Q: The target is a head-to-tail connector complex protein, or possibly one domain of it: MSQWDEVVEVYSAVENTDGIYAKRDWTGPVLVLSSRASVQPDRNFEMRSPERDLAQERLHVYLPYTELVDDQHRVKWRGDWYEVDGPPDLWPYGSTRHTHLIIWRAKNG

The starting design is an 83-residue minibinder: SLKEVLEKIKEILLEHGVPVPVPPNEEDAKGFVKALEKVEQMSEEEFKEWYEKKKEEFKGNPLFNQYLTAIEVLRSIIKEEKQ

Backbone model:
Amino acid sequence: MSQWDEVVEVYSAVENTDGIYAKRDWTGPVLVLSSRASVQPDRNFEMRSPERDLAQERLHVYLPYTELVDDQHRVKWRGDWYEVDGPPDLWPYGSTRHTHLIIWRAKNG
Amino acid sequence: SLKEVLEKIKEILLEHGVPVPVPPNEEDAKGFVKALEKVEQMSEEEFKEWYEKKKEEFKGNPLFNQYLTAIEVLRSIIKEEKQ
């Protein structure tokens, strides 16, 4: 559909298990999924939290239905890295099946 | 090459609004391409039965369910091109 104008890439960290600890390694992230998407600012966040809006960018990402994304992934969009905020919302039924993500990044970093 | 085939598949899937799963290793990538080749040869009735069985088999596995979606779309496109 023409409303899916953007392309987003979803990445996972490499899980480092060299010792007794597993930790995420974001120096060589692994591409998990590429998808068309609609990407829009979170206008309610801008109104509710003006001070936090100055410190971070929050976006709504709508993509065709998929269960591959979780809140441990990061999203790359237009060259910038975003974290997934909370579990994705899954809409598996209806005329337009889709997945909805909230993603964010620090504006100073 | 396998890389070239997968890149073409990615382009087709993106064009058709299908999220593109990335196989985590070469063996899974080969398996995906082999599965596509297999289903391409099926009749519509054979594919429908195969697809429903695989949906049940892969229930609860998001990666394999994403592969199934991709295979369904790719098969449809390939059969249109051969007409």
């Amino acid at each position: 559909m023409s409303q899916w104008d953007e392309v987003v890439e979803v990445y996972s960290a490499v899980e480092n298990t060299d010792g007794i600890y597993a930790k995420r390694d974001w120096t060589g992230p692994v591409l998990v999924l590429s998808s068309r998407a609609s990407v829009q600012p979170d206008r309610n966040f801008e109104m509710r939290s003006p001070e936090r809006d100055l410190a971070q960018e929050r976006l709504h990402v709508y993509l065709p239905y998929t269960e591959l994304v979780d809140d441990q992934h990061r999203v790359k969009w237009r060259g910038d890295w975003y974290e997934v905020d909370g579990p994705p919302d899954l809409w598996p039924y209806g005329s337009t099946r889709h997945t909805h993500l909230i993603i964010w990044r620090a504006k100073n970093g | 090459s396998l890389k070239e085939v997968l890149e073409k598949i990615k382009e087709i899937l993106l064009e058709h609004g299908v999220p593109v799963p990335v196989p985590p290793n070469e063996e899974d990538a080969k398996g995906f391409v082999k599965a596509l080749e297999k289903v391409e040869q099926m009749s519509e009735e054979e594919f429908k039965e195969w697809y429903e069985k695989k949906k049940e088999e892969f229930k609860g596995n998001p990666l394999f369910n994403q592969y199934l979606t991709a295979i369904e779309v790719l098969r449809s496109i390939i059969k249109e091109e051969k007409q």

Where do they meet?

A: Every structure and outcome here is a model's prediction, plausible but unconfirmed by measurement. A binder loop runs along a target strand, V20 and V22 forming backbone hydrogen bonds with target S34 and V32. Nearby, binder L14 and P19 rest against the target. From the binder's fourth helix, P62, L63 and Q66 meet the target loop spanning T66 to L68.

Q: Binder P19 touches target L33, S35, P64 and T66. Tell me if P to A at position 19 compromises binding.

A: It doesn't; it strengthens predicted binding, and this design becomes the incumbent. Alanine touches only L33 and T66. Removing the rigid proline ring may let the loop settle better against the strand.

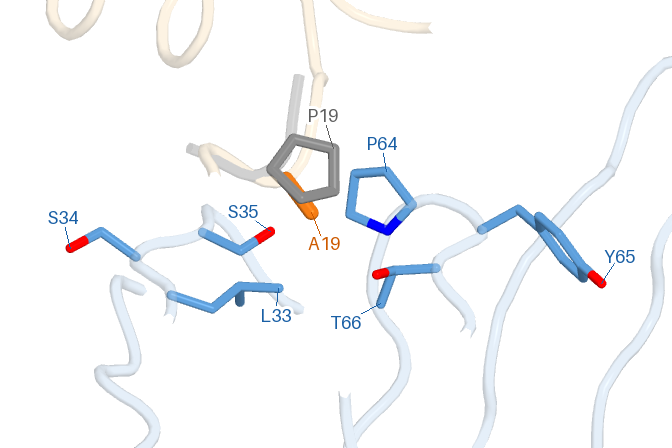
P to A at position 19 near target L33, S35, P64 and T66, with the old side chain gray, the new one orange and target residues blue. These views use one predicted model apiece and draw its polar contacts as dashes; the text counts only contacts that most of the models share.

Q: Binder V20 lies against target S34, and V22 against L31 and V32. Does V to I at position 20, with V to A at position 22, confer improved recognition?

A: No, predicted recognition worsens sharply, and the model cannot place the binder reliably. Both positions pair with the target's backbone, so resizing them may disturb that pairing, but neither mutation can be blamed individually.

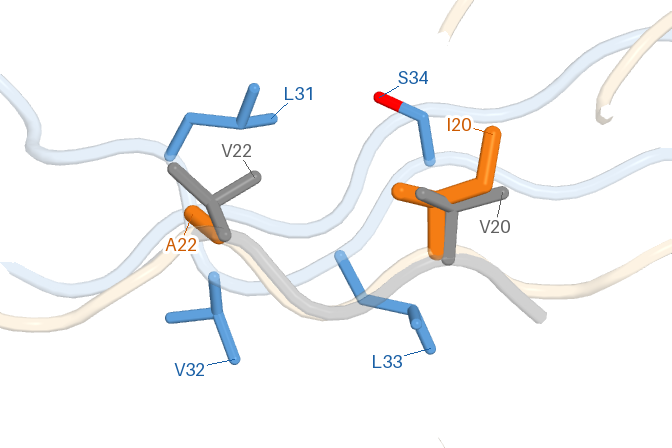
V to I at position 20 and V to A at position 22, beside target L31 to S34.

Q: Binder L14 contacts target S35 and R36, and A19 contacts L33 and T66. L to Y at position 14 plus A to T at position 19: keep or toss?

A: Toss; modelled binding is far worse, with no trustworthy arrangement. Both side chains grow, so either could crowd the target.

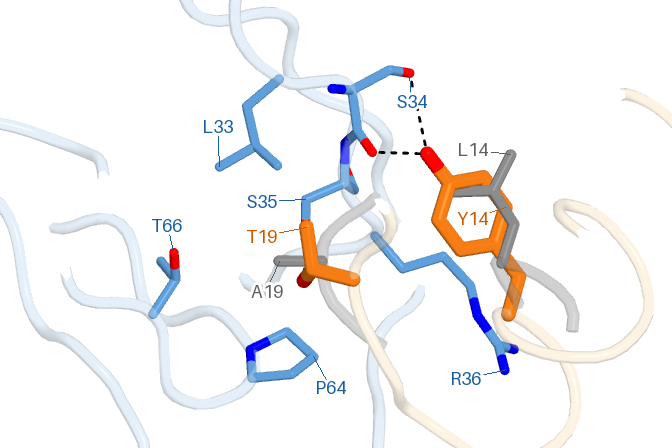
L to Y at position 14 and A to T at position 19, near target L33, S35, R36 and T66.

Q: Binder V22 sits against target L31 and V32. Will the target be bound less tightly after V to I at position 22?

A: No, more tightly in the prediction, making this the incumbent. Isoleucine preserves those contacts and the backbone bond, and also reaches target L33. It retains valine's strand-friendly branching, while its extra carbon probably covers more of this hydrophobic patch.

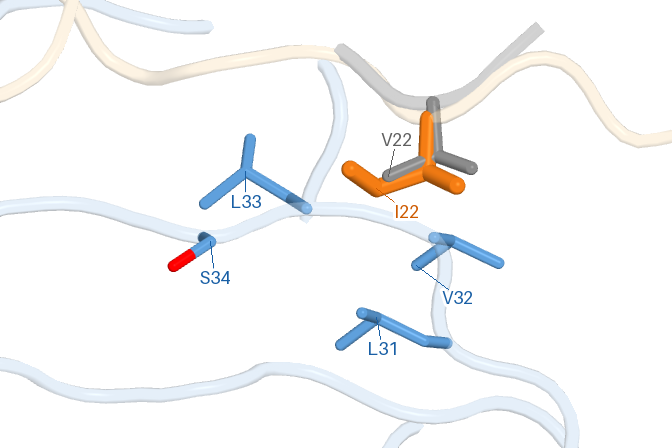
V to I at position 22, beside target L31, V32 and L33.

Q: Binder G17 only grazes target P64, and V73, in the fourth helix, has no lasting target contact. Say whether G to D at position 17, with V to A at position 73, raises binding.

A: It is predicted to, and the incumbent takes both. D17 lies against target W4 and forms a salt bridge with the positively charged R36, while A73 stays out of contact. The charge pairing is the likelier explanation, though the mutations are not tested separately.

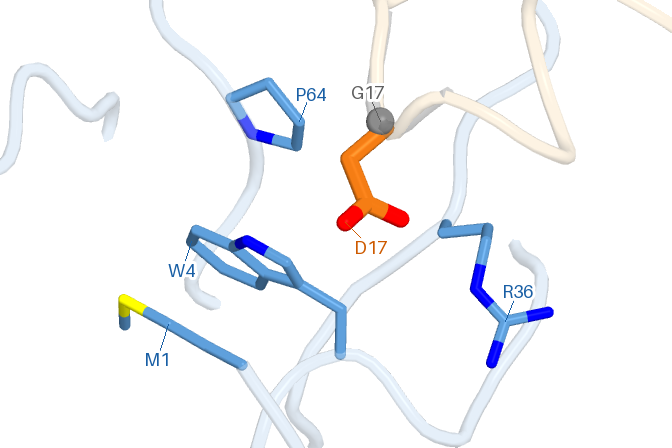
G to D at position 17, near target W4, R36 and P64.

Q: Binder Q66 hydrogen-bonds to target T66 and leans on L68. Tell me if Q to R at position 66 compromises binding.

A: Yes, predicted binding is badly compromised, and the binder's placement becomes uncertain. Arginine is longer, charged and unable to accept a hydrogen bond through its side chain, so it probably cannot reproduce glutamine's fit.

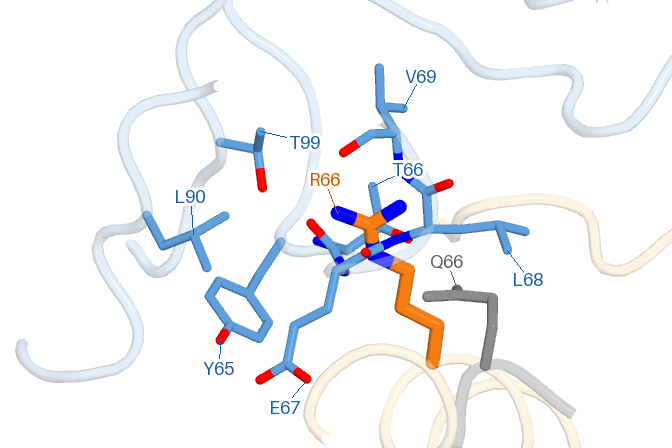
Q to R at position 66, laid onto the earlier design's pose near target T66, E67 and L68.

Q: Binder D17 engages target W4 and R36, and P62 touches E67 and L68. Does D to E at position 17, with P to Q at position 62, improve recognition?

A: No, computed recognition worsens. Q62 keeps proline's contacts and E17 still touches W4, but the salt bridge disappears. Glutamate may be too long to align with R36, although losing the proline could also matter.

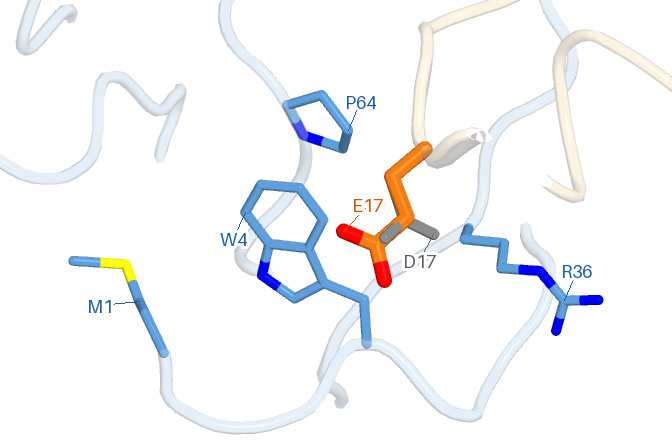
D to E at position 17, near target W4 and R36.

Q: Binder V5 and Q41, in the first and second helices, make no steady target contact. V to I at position 5 and Q to N at position 41: keep or toss?

A: Either. Predicted binding is about the same, so the incumbent stays. Both conservative replacements remain off the interface.

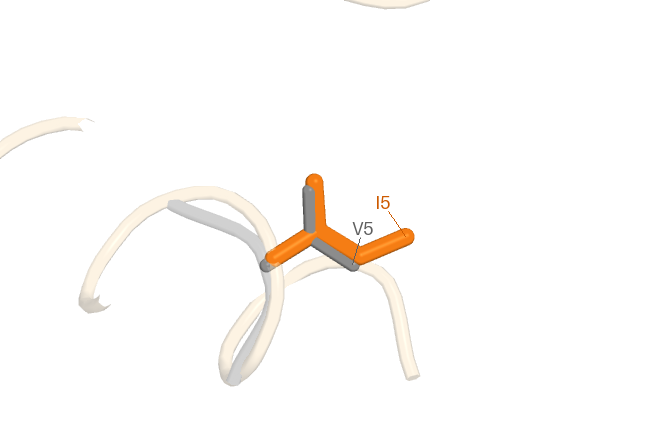
V to I at position 5, with no target residue close enough to draw.

Q: In the incumbent, L14 of the first helix rests on target S35. Will the target be bound less tightly after L to E at position 14?

A: Yes, less tightly, by the model's estimate. Glutamate hydrogen-bonds to target S34 but gives up the S35 contact. That bond may not repay the loss of leucine's packing and the cost of partly burying a charge.

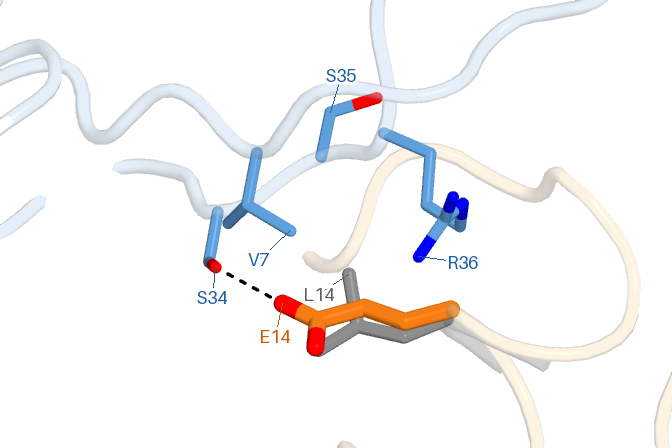
L to E at position 14, near target S34, S35 and R36.

Q: Binder I22 covers target L31, V32 and L33. Say whether I to S at position 22 raises binding.

A: It doesn't; it lowers predicted binding. Serine keeps the V32 backbone bond and adds a hydrogen bond to L31's backbone, while binder K10 gains one to target S34. However, position 22 loses L33, and binder A19 loses target T66. Hydrophobic coverage seems worth more here than extra hydrogen bonds.

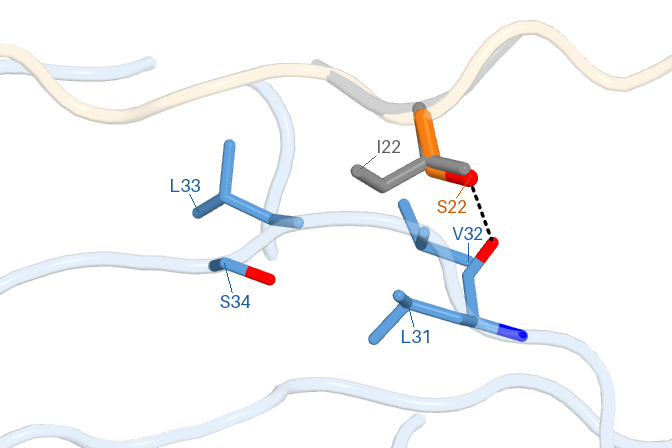
I to S at position 22, beside target L31, V32 and L33.

Q: Binder L36, in the second helix, has no stable target contact. Tell me if L to F at position 36 compromises binding.

A: No, modelled binding is essentially intact. The aromatic ring doesn't engage the target either, and the incumbent keeps leucine.

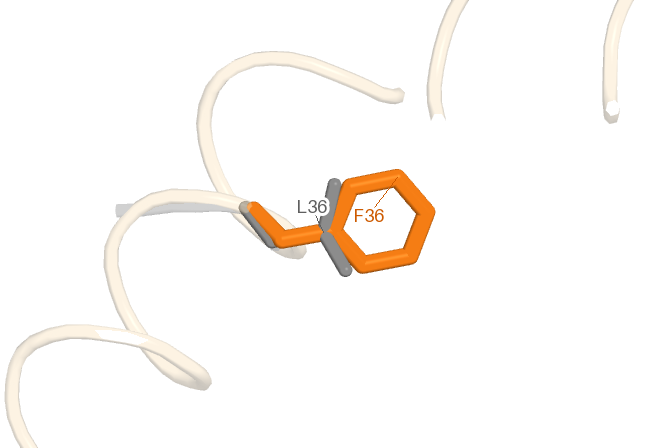
L to F at position 36, with no target residue within drawing range.

Q: Binder K82, near the end of the fourth helix, is off the interface. Does K to Q at position 82 confer improved recognition?

A: No; predicted recognition is about level. The lost charge has no steady target partner, and glutamine finds none. The incumbent stands.

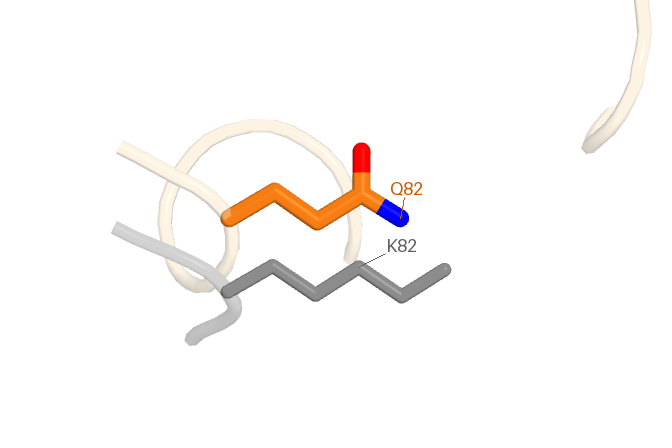
K to Q at position 82, with no target residue near enough to show.

Q: Binder A19 sits against target L33 and T66. A to Y at position 19: keep or toss, binding-wise?

A: Toss; computed binding falls steeply, with no dependable docking. A space that favors alanine over proline probably cannot hold an aromatic ring.

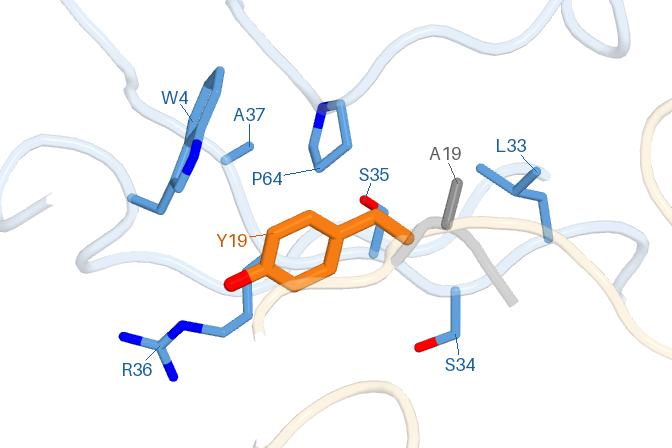
A to Y at position 19, laid onto the earlier design's pose near target L33, S35 and P64.

Q: Binder K54 and E72, in the third and fourth helices, lack steady target contacts. Will the target be bound less tightly after K to M at position 54 and E to K at position 72?

A: No, about equally tightly in the model. One charge is removed and another reversed, but neither new residue engages the target. The incumbent is unchanged.

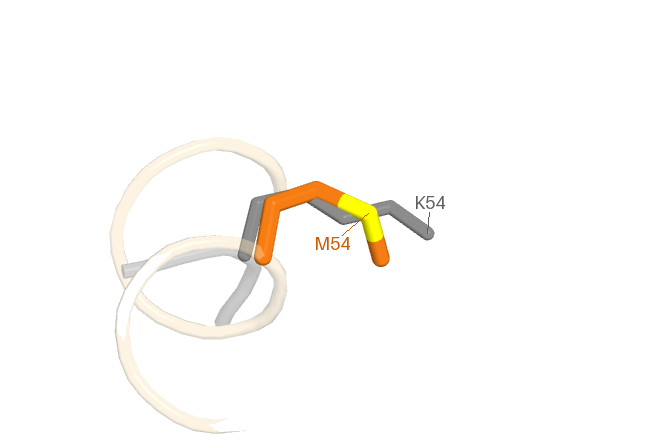
K to M at position 54, with no target residue close enough to draw.

Q: Binder A35, in the second helix, holds no target contact. Say whether A to G at position 35 raises binding.

A: It doesn't; predicted binding is roughly flat. Glycine can loosen a helix, but no cost shows at this off-interface position. The incumbent retains alanine.

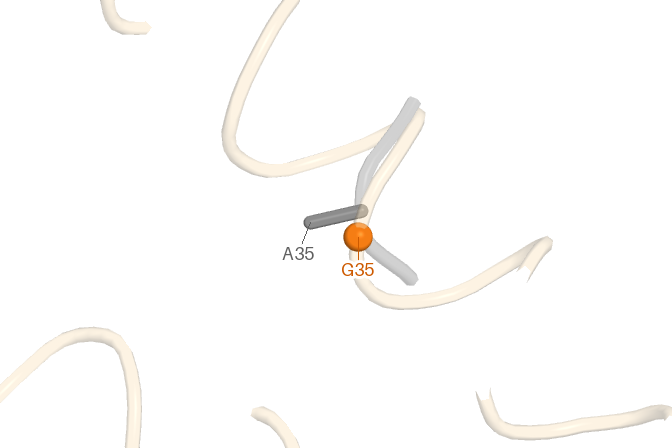
A to G at position 35, with no target residue within drawing range.

Q: Back to binder A19, against target L33 and T66. Tell me if A to K at position 19 compromises binding.

A: Yes, severely in the prediction, which yields no reliable binding position. Lysine is flexible but long and charged. Together with tyrosine, it suggests there is room for only a very small side chain.

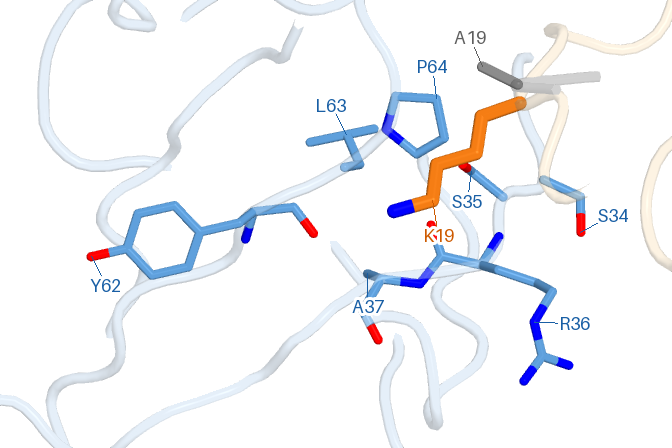
A to K at position 19, laid onto the earlier design's pose near target S35, R36 and P64.

Q: Binder I22 contacts target L31 through L33. Does I to W at position 22 confer improved recognition?

A: No, modelled recognition is far worse. Yet tryptophan keeps those contacts and the backbone bond, and hydrogen-bonds to target S34, which binder L14 now also touches. The contacts don't explain the drop; perhaps the large ring strains the loop's fit.

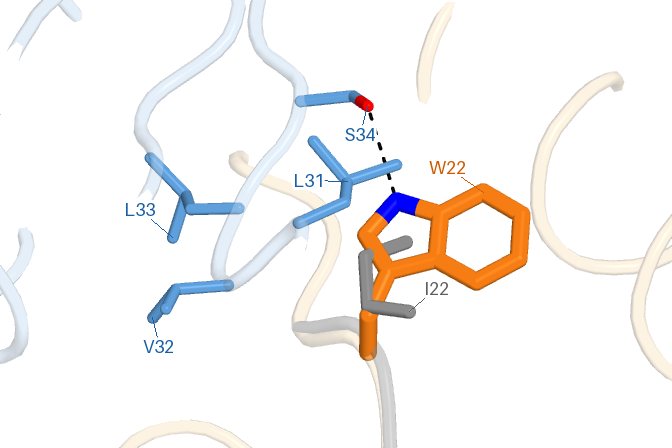
I to W at position 22, beside target L31 to S34.

Q: Binder K30 and A35, both in the second helix, are off the interface. K to R at position 30 with A to G at position 35: keep or toss?

A: Either. Expected binding hardly moves, so the incumbent remains. Arginine preserves the charge, and neither replacement engages the target.

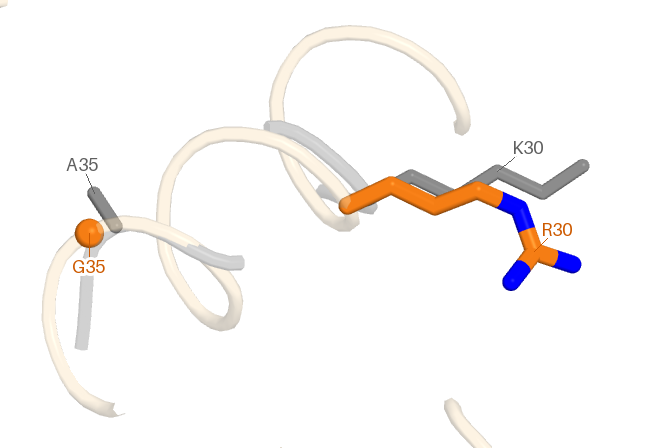
K to R at position 30 and A to G at position 35, with no target residue near enough to show.

Q: Binder F64 follows the contacting P62 and L63 but has no steady target contact itself. Will the target be bound less tightly after F to V at position 64?

A: No, about as tightly, the model predicts. Valine makes no lasting contact either, and the incumbent keeps phenylalanine.

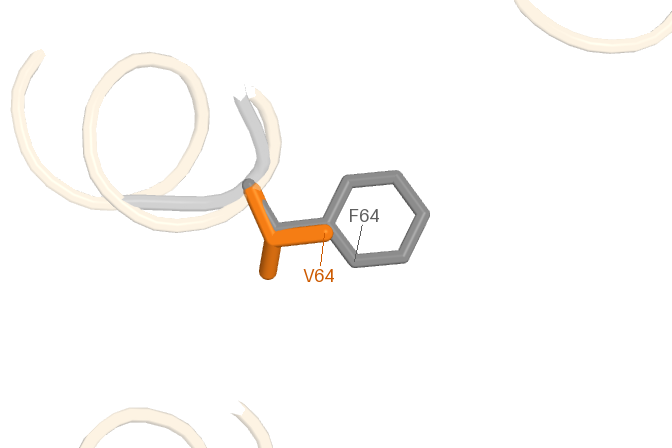
F to V at position 64, with no target residue close enough to draw.

Q: Which design is best overall?

A: The incumbent, carrying G to D at position 17, P to A at position 19, V to I at position 22 and V to A at position 73. Its predicted binding is far better than the starting design's, with a confidently modelled interface.

Its sequence is: SLKEVLEKIKEILLEHDVAVPIPPNEEDAKGFVKALEKVEQMSEEEFKEWYEKKKEEFKGNPLFNQYLTAIEALRSIIKEEKQ

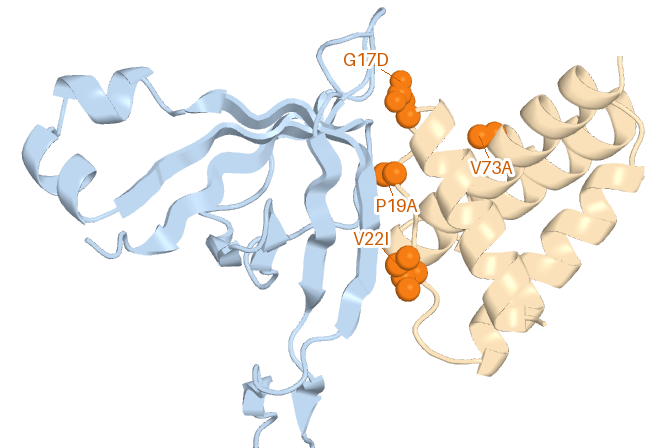
The whole final complex, target pale blue and binder pale orange, with side chains that differ from the start as orange spheres.

Q: What does this target want from a binder?

A: The predictions favor a loop that pairs with the target strand, binder positions 20 and 22 bonding to the backbones of S34 and V32. Position 22 prefers a medium, branched hydrophobic side chain, with isoleucine covering target L31 to L33. Position 19 prefers tiny alanine against target L33 and T66. Aspartate at position 17 appears well suited to target R36 and W4, though that evidence comes from paired mutations. Leucine suits position 14 against target S35, and glutamine suits position 66 against target T66 and L68. Binder V20, P62 and L63 complete the interface, but their side chains are never varied alone.

The predictions argue against bulk at position 19, serine or tryptophan at 22, glutamate at 14 and arginine at 66. Extra hydrogen bonds do not make up for poorer fit in these designs, and mutations confined to positions off the interface leave modelled binding about where it is.